Editing a nanobody against a TlpA family protein

The target is a TlpA disulfide reductase family protein from Endozoicomonas.

Target sequence: MTDTQGKGVFLKDDKGRWTVINIWAQWCGPCREEIPELNALASDGKIRILGYDFDDSQGKELIKKARNMGIRFPVVTQSPMVLLETRDPQVLPATMIVNPKGKLIEVLYGPQTKESLEDSVRVLMNKVDENG

Starting nanobody, numbered sequentially along the chain: QVQLVESGGGLVQAGDSLRVSCAGSGFTFSKFPMGWFRQAPGKEREFVASISTYGDTDYADSVRGRFTISRDNAESMMYLQMNSLKPEDTAVYYCAAFLLIFSGGRLTYENTYWGQGTQVTVSS

The two are predicted to dock like this:
């Protein structure tokens, strides 16, 4: 898939990072409220953060929406739900946690914080270590 | 801007049929569960019917078997076919598009979009 700047984005991460995909909409108040927390998490560079507009907007409209939301992490233009073979979320905000191999591991509903996502990824990383 | 516009209301006699419509714009229509609500004078707004994104339907007991909800995602339209109308069906009928928003540790309908309503009047 690609981001709003035409840069290629792959769910599998060759740097071994876990990926958090934020499903948002401009009409979703709690989605907007969590964006600063996601921006802060993205700036650490340890967890990859991607955004997707639930309303499937494209082009200039998507760029304007993302700017108005205050998003500072890449926004992808193809549905991650299609690529991950999962249904559209029925509740927003929705947060998809993807492992470094590009596999969907968990979907969280409701606004997240930097700390809540760090904790969630840490727990999931430990489960992988315990099993393997 | 998200907009929902109802049409097709009017005055009919008991036993008649009437179809009301809802046009949606400013959002991806196919991704929203949709519904019809109604409000009679001096009463609270009440649920009439709903339809999921996958076409699953639900109805209030007072209208079950008489009303049929449907949607056309390609045209961004939702319909309510009302058969065997009764005077107690007299109300303003509102279209709703809703998605559950998880806020404050609970699910809410804070992000429900409403139309302005269309009047249905059933005379005896």
């Amino acid at each position: 898939m690609t981001d709003t700047q035409g840069k290629g984005v792959f769910l599998k991460d060759d740097k071994g990072r876990w990926t958090v995909i934020n499903i948002w909409a401009q009409w979703c108040g709690p989605c907007r409220e969590e964006i600063p927390e996601l921006n802060a998490l993205a700036s650490d560079g340890k967890i990859r953060i991607l955004g997707y507009d639930f309303d499937d907007s494209q082009g200039k409209e998507l760029i304007k929406k993302a700017r108005n939301m205050g998003i500072r992490f890449p926004v992808v233009t193809q549905s991650p739900m299609v690529l991950l073979e999962t249904r559209d979320p029925q509740v927003l905000p929705a947060t998809m946690i993807v492992n470094p191999k590009g596999k969907l591991i968990e979907v969280l509903y409701g606004p997240q914080t930097k700390e809540s996502l760090e904790d969630s990824v840490r727990v999931l990383m430990n489960k992988v270590d315990e099993n393997g | 801007q998200v907009q929902l516009v109802e049409s097709g209301g009017g005055l009919v006699q008991a036993g008649d049929s009437l179809r009301v419509s809802c046009a949606g714009s400013g959002f991806t229509f196919s991704k929203f569960p949709m519904g019809w609500f109604r409000q009679a004078p001096g009463k609270e707004r009440e649920f009439v019917a709903s339809i999921s994104t996958y076409g699953d339907t639900d109805y209030a007991d007072s209208v079950r078997g008489r009303f049929t909800i449907s949607r056309d995602n390609a045209e961004s339209m939702m319909y309510l076919q009302m058969n065997s109308l009764k005077p107690e069906d007299t109300a303003v009928y509102y279209c709703a598009a809703f998605l559950l928003i998880f806020s404050g540790g609970r699910l809410t309908y804070e992000n429900t979009y409403w139309g302005q309503g269309t009047q249905v009047t059933v005379s005896s």

All structures and binding effects described here come from computation rather than measurement.

In the first step, Tyr113Leu replaces a binder ring that rests against the target's Trp27. Does this hurt binding?

Prediction: Yes, it hurts. The variant cannot be placed reliably on the target. Leucine may suit Trp27 less well than a flat ring, but there are no new contacts to check. The starting design remains the running best.

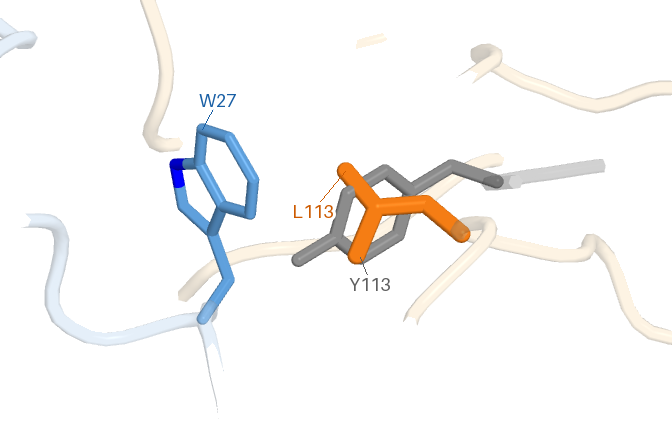
Tyr113Leu beside target Trp27, with the old side chain gray, the new one orange and the target's residues blue. Each close-up shows one of several predicted models, with close polar atoms joined by dashes; the description keeps to bonds found in a majority of the models.

The binder's Ile101 touches target Trp27, Cys28, Pro30 and Leu92, while its Phe102 lies against target Tyr109 and Gly110 and shares a backbone hydrogen bond with Leu92. How does a variant with Ile101Ala and Phe102Leu compare with the running best?

Prediction: It binds more weakly, with no dependable pose, and is dropped. Both edits remove nonpolar surface, a plausible cost, though their effects cannot be separated.

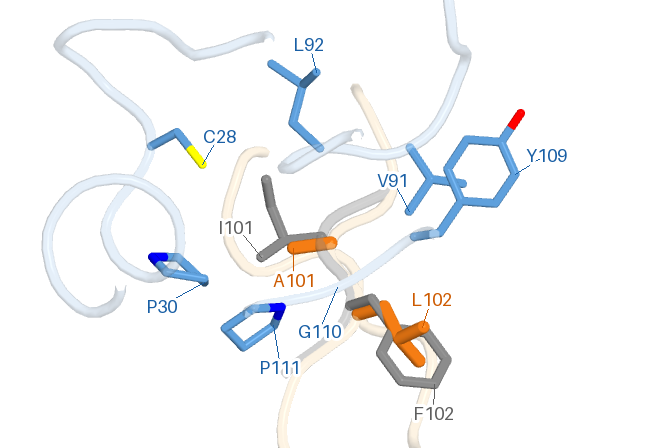
Phe102Leu and Ile101Ala near target Cys28, Pro30, Leu92, Tyr109 and Gly110.

Next come Tyr54Thr, Phe102Trp and Tyr113His. On the target, the old side chains touch Arg87, the Tyr109 and Gly110 pair, and Trp27, respectively. Should we worry about replacing all three?

Prediction: No, binding seems unaffected, and the running best stays. Binder Trp102 keeps the backbone bond and meets target Gly110 and Pro111. The new Thr54 and His113 make no lasting contact, so losing the Trp27 contact may not by itself explain the first step.

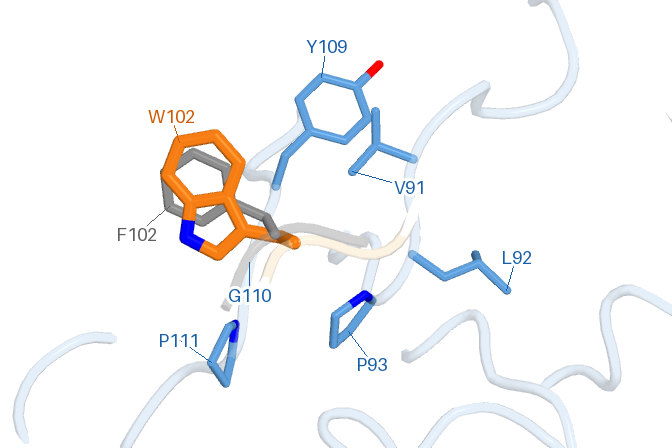
Phe102Trp near target Leu92, Tyr109, Gly110 and Pro111.

Binder Thr28 hydrogen-bonds to the backbone of target Asp55, binder Tyr54 touches target Arg87, and binder Leu99 nestles among target Trp27, Phe54, Gln90 and Leu92. Do Thr28Gly, Tyr54Glu and Leu99Arg hurt binding?

Prediction: Yes, they do, and none is kept. The pose becomes uncertain. Putting a charged arginine into a largely nonpolar pocket is a likely problem, although the other edits may contribute.

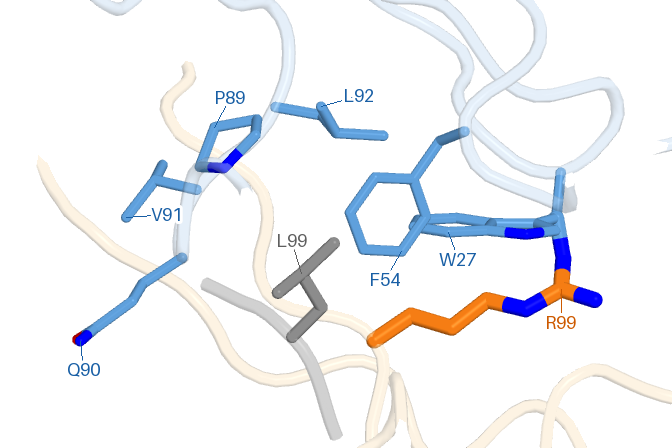
Leu99Arg among target Trp27, Phe54, Gln90 and Leu92.

The binder's Lys31 forms salt bridges with target Asp56 and Asp88, leans on target Phe54 and hydrogen-bonds to its backbone. How does the binder fare with Lys31Arg, plus Ile101Ser and Phe102Ser at the positions beside target Leu92?

Prediction: It binds more weakly than the running best and is set aside. No trustworthy pose emerges. The serines give up nonpolar packing and arginine changes the shape of the charged group, so either could be responsible.

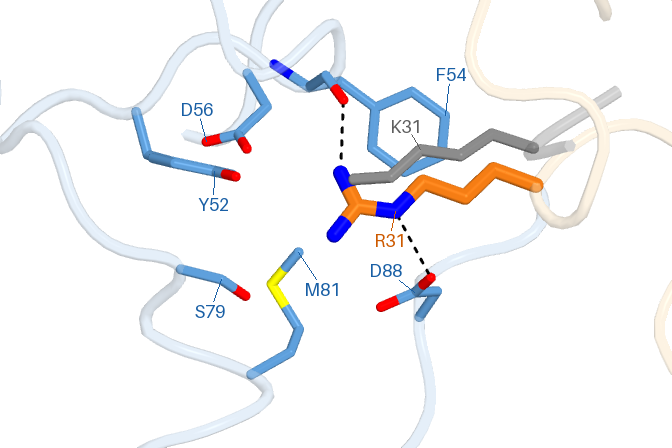
Lys31Arg near target Phe54, Asp56 and Asp88.

Binder Phe98 has no stable target contact, binder Ser103 grazes target Pro30, and binder Asn111 touches target Trp27 and hydrogen-bonds to its backbone. Might Phe98Leu, Ser103Gly and Asn111Ile wreck binding?

Prediction: No, they seem to leave it about the same, though an uncertain pose makes this tentative. Isoleucine cannot make asparagine's side-chain hydrogen bond, and the contacts do not explain the tolerance. The edits are not adopted.

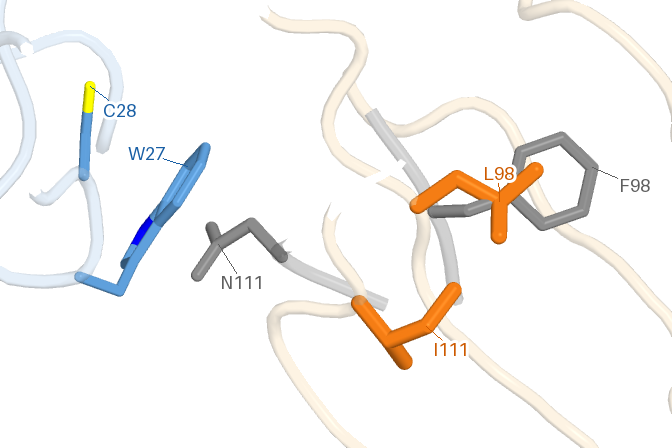
Asn111Ile and Phe98Leu with target Trp27 and Cys28.

The binder's Leu107 sits against the target's Val91. Does Leu107Asp harm binding?

Prediction: Yes, binding suffers, and leucine stays. The variant has no reliable placement. Aspartate is shorter and charged, so it probably makes a poor neighbour for valine, whose side chain offers nothing to replace the water around a carboxylate.

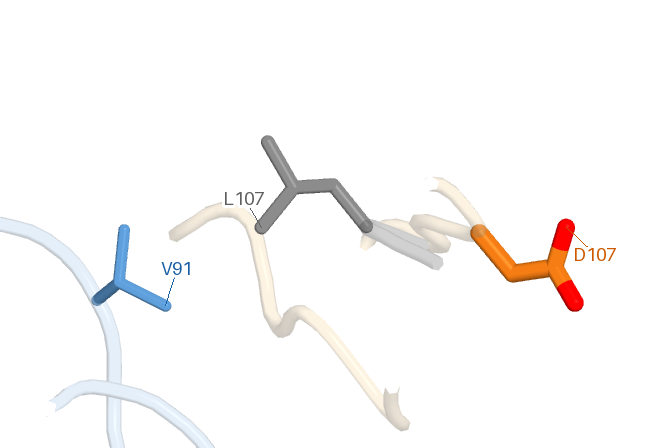
Leu107Asp beside target Val91, with the variant laid onto the earlier design's pose.

The binder's Thr112 makes no consistent contact with the target. How does the Thr112Val variant bind compared with the running best?

Prediction: It binds far more tightly and becomes the running best. Val112 now rests on target Trp27, while binder Asn111 stops packing there and binder Thr53 gains a hydrogen bond to target Gln90. Exchanging a hydroxyl for a methyl preserves the branched shape and probably gives the tryptophan ring a better nonpolar partner.

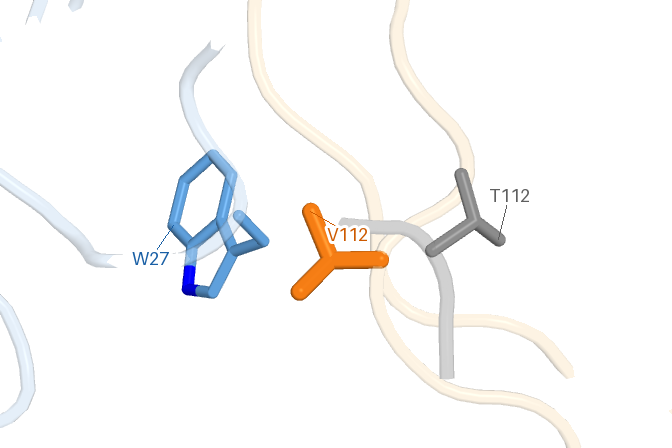
Thr112Val beside target Trp27, with the earlier binder laid onto the variant's pose.

The next step combines Lys31Arg, Tyr54Val and Val112Gln. The lysine bridges target Asp56 and Asp88, the tyrosine touches and hydrogen-bonds to target Arg87, and the valine meets target Trp27. Is there cause for concern?

Prediction: Yes, binding worsens greatly, and the variant is discarded. Its pose is unresolved. A polar glutamine may undo the benefit of valine, but Lys31Arg has appeared in a weaker variant before, and no edit is isolated here.

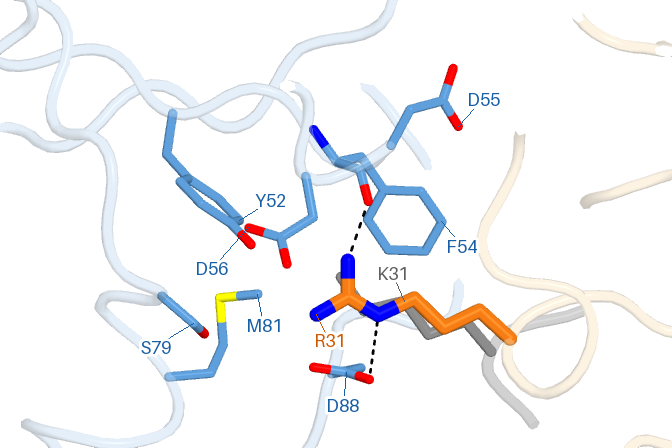
Lys31Arg near target Phe54, Asp55, Asp56 and Asp88.

Binder Phe32 presses against target Trp27 and Phe54, and binder Ser103 now rests on target Pro30. Do Phe32Thr and Ser103Lys hurt binding?

Prediction: Yes, severely, and neither is carried forward. No convincing pose is found. Threonine is probably too small to span the two aromatic rings, and a long, charged lysine may also fit badly beside the proline.

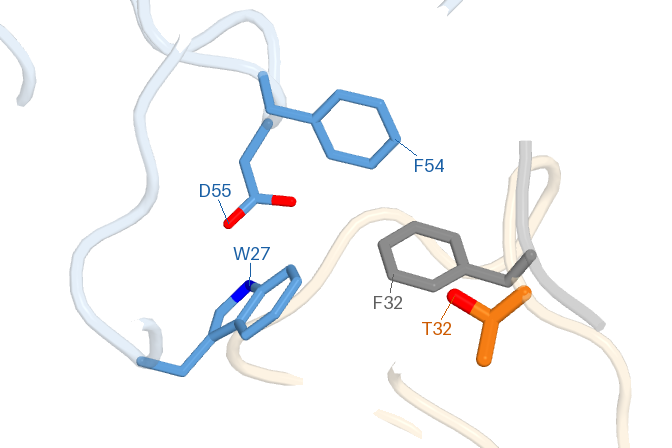
Phe32Thr near target Trp27, Phe54 and Asp55.

Binder Thr53 hydrogen-bonds to target Gln90, while binder Leu100 touches target Val91 and pairs its backbone with that of target Leu92. How does a variant with Thr53Val and Leu100Phe compare?

Prediction: It binds much as the running best does, so nothing changes hands. Val53 only brushes Gln90, and Phe100 keeps the backbone bond without packing against Val91. The two side-chain contacts given up therefore appear to matter little.

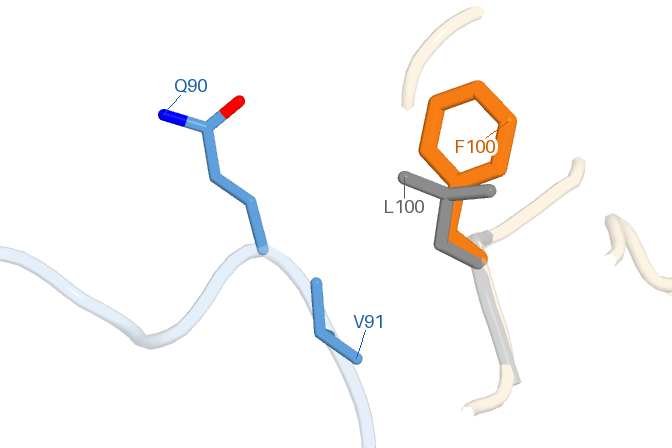
Leu100Phe beside target Gln90 and Val91.

Binder Leu99 occupies the pocket of target Trp27, Phe54, Gln90 and Leu92. Binder Phe102 touches target Gly110 and bonds through its backbone to target Leu92. Should we fear for binding with Leu99Phe and Phe102Ser?

Prediction: No, they should enhance it greatly, and both join the running best. Phe99 keeps leucine's partners and also reaches target Val91. Ser102 gives up Gly110 but retains the backbone bond, which needs no ring. A better-filled pocket is the likeliest explanation, though neither edit is tested alone.

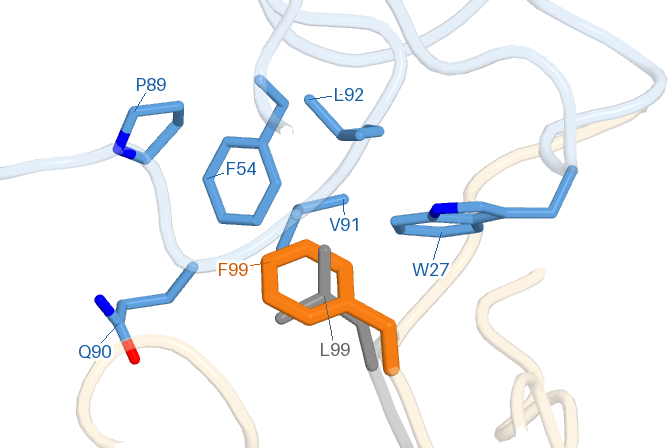
Leu99Phe among target Trp27, Phe54, Gln90, Val91 and Leu92.

In this design, the binder's Tyr54 hydrogen-bonds to the target's Arg87. Does Tyr54Gln weaken binding?

Prediction: No, binding is essentially unchanged, and tyrosine is retained. Gln54 finds no regular partner on the target, suggesting that the Arg87 contact contributes little. That agrees with the earlier variant containing Tyr54Thr.

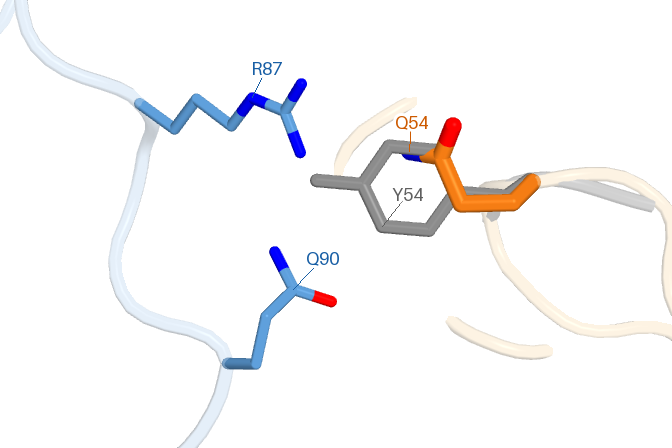
Tyr54Gln near target Arg87 and Gln90.

Binder Phe99 fills its pocket, binder Leu100 meets target Val91 and Leu92, and binder Tyr113 now hydrogen-bonds to target Trp27 and Asp55. How does the binder do with Phe99Leu, Leu100Asn and Tyr113Arg?

Prediction: It binds far more weakly than the running best, which stands. Leu99 touches only Trp27, Asn100 preserves the old contacts, and Arg113 bonds only to the Trp27 backbone. Binder Val112 loses Trp27, binder Val2 picks it up, and binder Thr28 shifts from target Asp56 to Asp55. An emptier pocket and the loss of the tyrosine could both contribute.

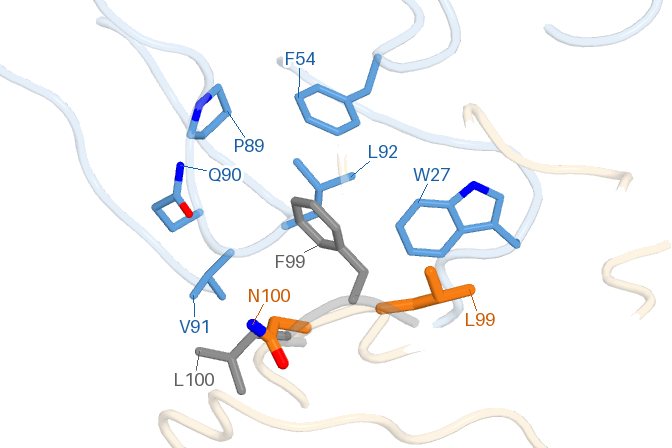
Phe99Leu and Leu100Asn among target Trp27, Phe54, Val91 and Leu92.

The binder's Ser30, Phe98 and Asn111 have no persistent target contacts at this point. Could Ser30Arg, Phe98Leu and Asn111Val spoil binding?

Prediction: No, they should improve it, and all three enter the running best. Arg30 forms a salt bridge with target Asp88, while Leu98 and Val111 still lack steady partners. The new charge pair is a plausible cause, but the other edits might help indirectly by shaping their loop.

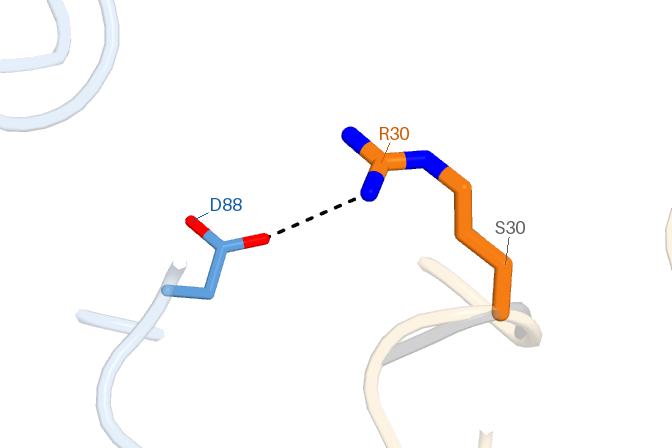
Ser30Arg beside target Asp88.

Binder Phe99 spans target Trp27, Phe54 and Gln90 through Leu92, with binder Leu100 against target Val91 and binder Val112 against Trp27. Do Phe99His, Leu100Tyr and Val112Phe hurt binding?

Prediction: Yes, by a wide margin, so they are dropped. His99 reaches only Trp27 and Phe54, while Tyr100 and Phe112 keep their predecessors' partners. Binder Tyr54 and Asp56 gain contacts with target Gln90, but binder Arg30 loses its salt bridge, and binder Thr28 and Lys31 lose hydrogen bonds. The smaller, more polar histidine may fill the pocket poorly, or the added rings may shift the binder.

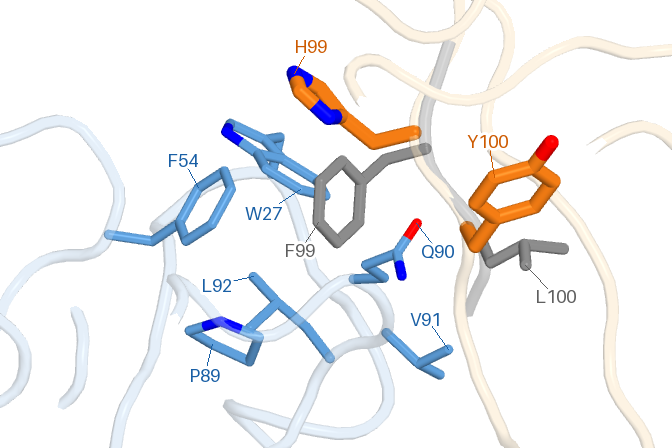
Phe99His and Leu100Tyr among target Trp27, Phe54, Gln90, Val91 and Leu92.

Phe99Ala, Leu100Phe and Val112Tyr alter the same positions, in the pocket and against target Val91 and Trp27. How does this variant compare with the running best?

Prediction: It binds far more weakly and is not kept. Ala99 touches only Trp27, while Phe100 and Tyr112 maintain the earlier contacts. Binder Tyr54 gains target Gln90, but binder Tyr113 lets go of target Trp27 and Asp55. Since Leu100Phe was tolerated before, suspicion falls on the vacated pocket and perhaps crowding by Tyr112.

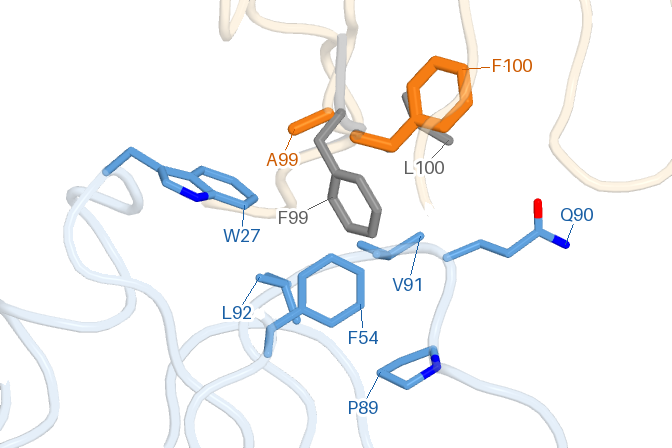
Phe99Ala and Leu100Phe among target Trp27, Phe54, Gln90, Val91 and Leu92.

The binder's Ile101 lies across target Trp27, Cys28 and Pro30. Should Ile101Met worry us?

Prediction: No, it seems to leave binding alone, and isoleucine stays. Met101 holds on to Trp27 and Cys28 but loses Pro30. Another sizeable nonpolar side chain apparently serves about as well.

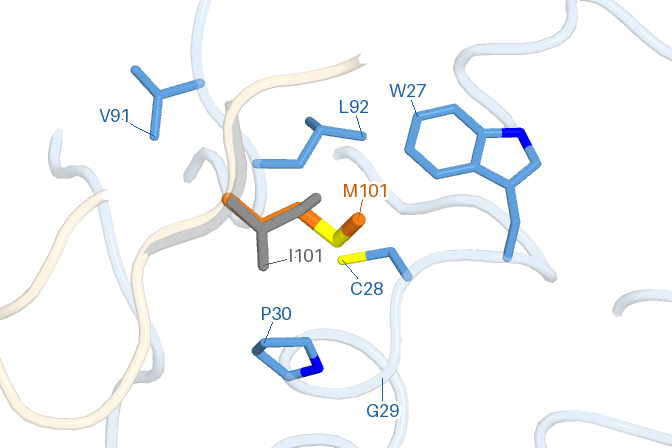
Ile101Met near target Trp27, Cys28 and Pro30.

The best design overall carries Ser30Arg, Phe98Leu, Leu99Phe, Phe102Ser, Asn111Val and Thr112Val. It is predicted to bind far better than the starting nanobody, and its interface is modelled with confidence.

Final sequence: QVQLVESGGGLVQAGDSLRVSCAGSGFTFRKFPMGWFRQAPGKEREFVASISTYGDTDYADSVRGRFTISRDNAESMMYLQMNSLKPEDTAVYYCAALFLISSGGRLTYEVVYWGQGTQVTVSS

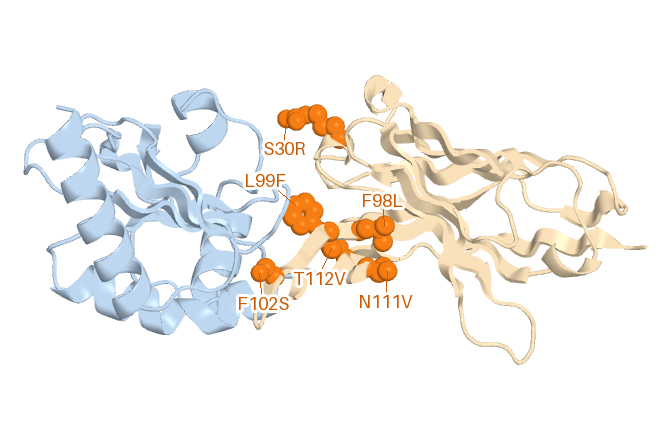
The whole final complex, with the target pale blue, the binder pale orange and the side chains that differ from the start as orange spheres.

The predictions favor a binder that surrounds target Trp27 and the neighbouring pocket with well-fitted nonpolar side chains. The clearest case is valine at binder position 112, which brings a large predicted gain by itself. Evidence from combined edits supports phenylalanine at binder positions 99 and 32, both against target Trp27 and Phe54. The predictions also favor keeping the binder's Leu107 and Tyr113, with isoleucine or methionine at 101.

Binder positions 100 and 102 hold target Leu92 through their backbones and accept some variety of side chain, as do binder positions 53 and 54. Beside the nonpolar core, the favored design uses positive charges, pairing its Arg30 and Lys31 with target Asp88 and Asp56.

The predictions argue directly against aspartate at binder position 107 and leucine at 113. Less firmly, because these edits come with others, they discourage small, polar or charged residues at 99, small ones at 32 and 101, glutamine or bulky rings at 112, arginine at 31 or 113, and lysine at 103.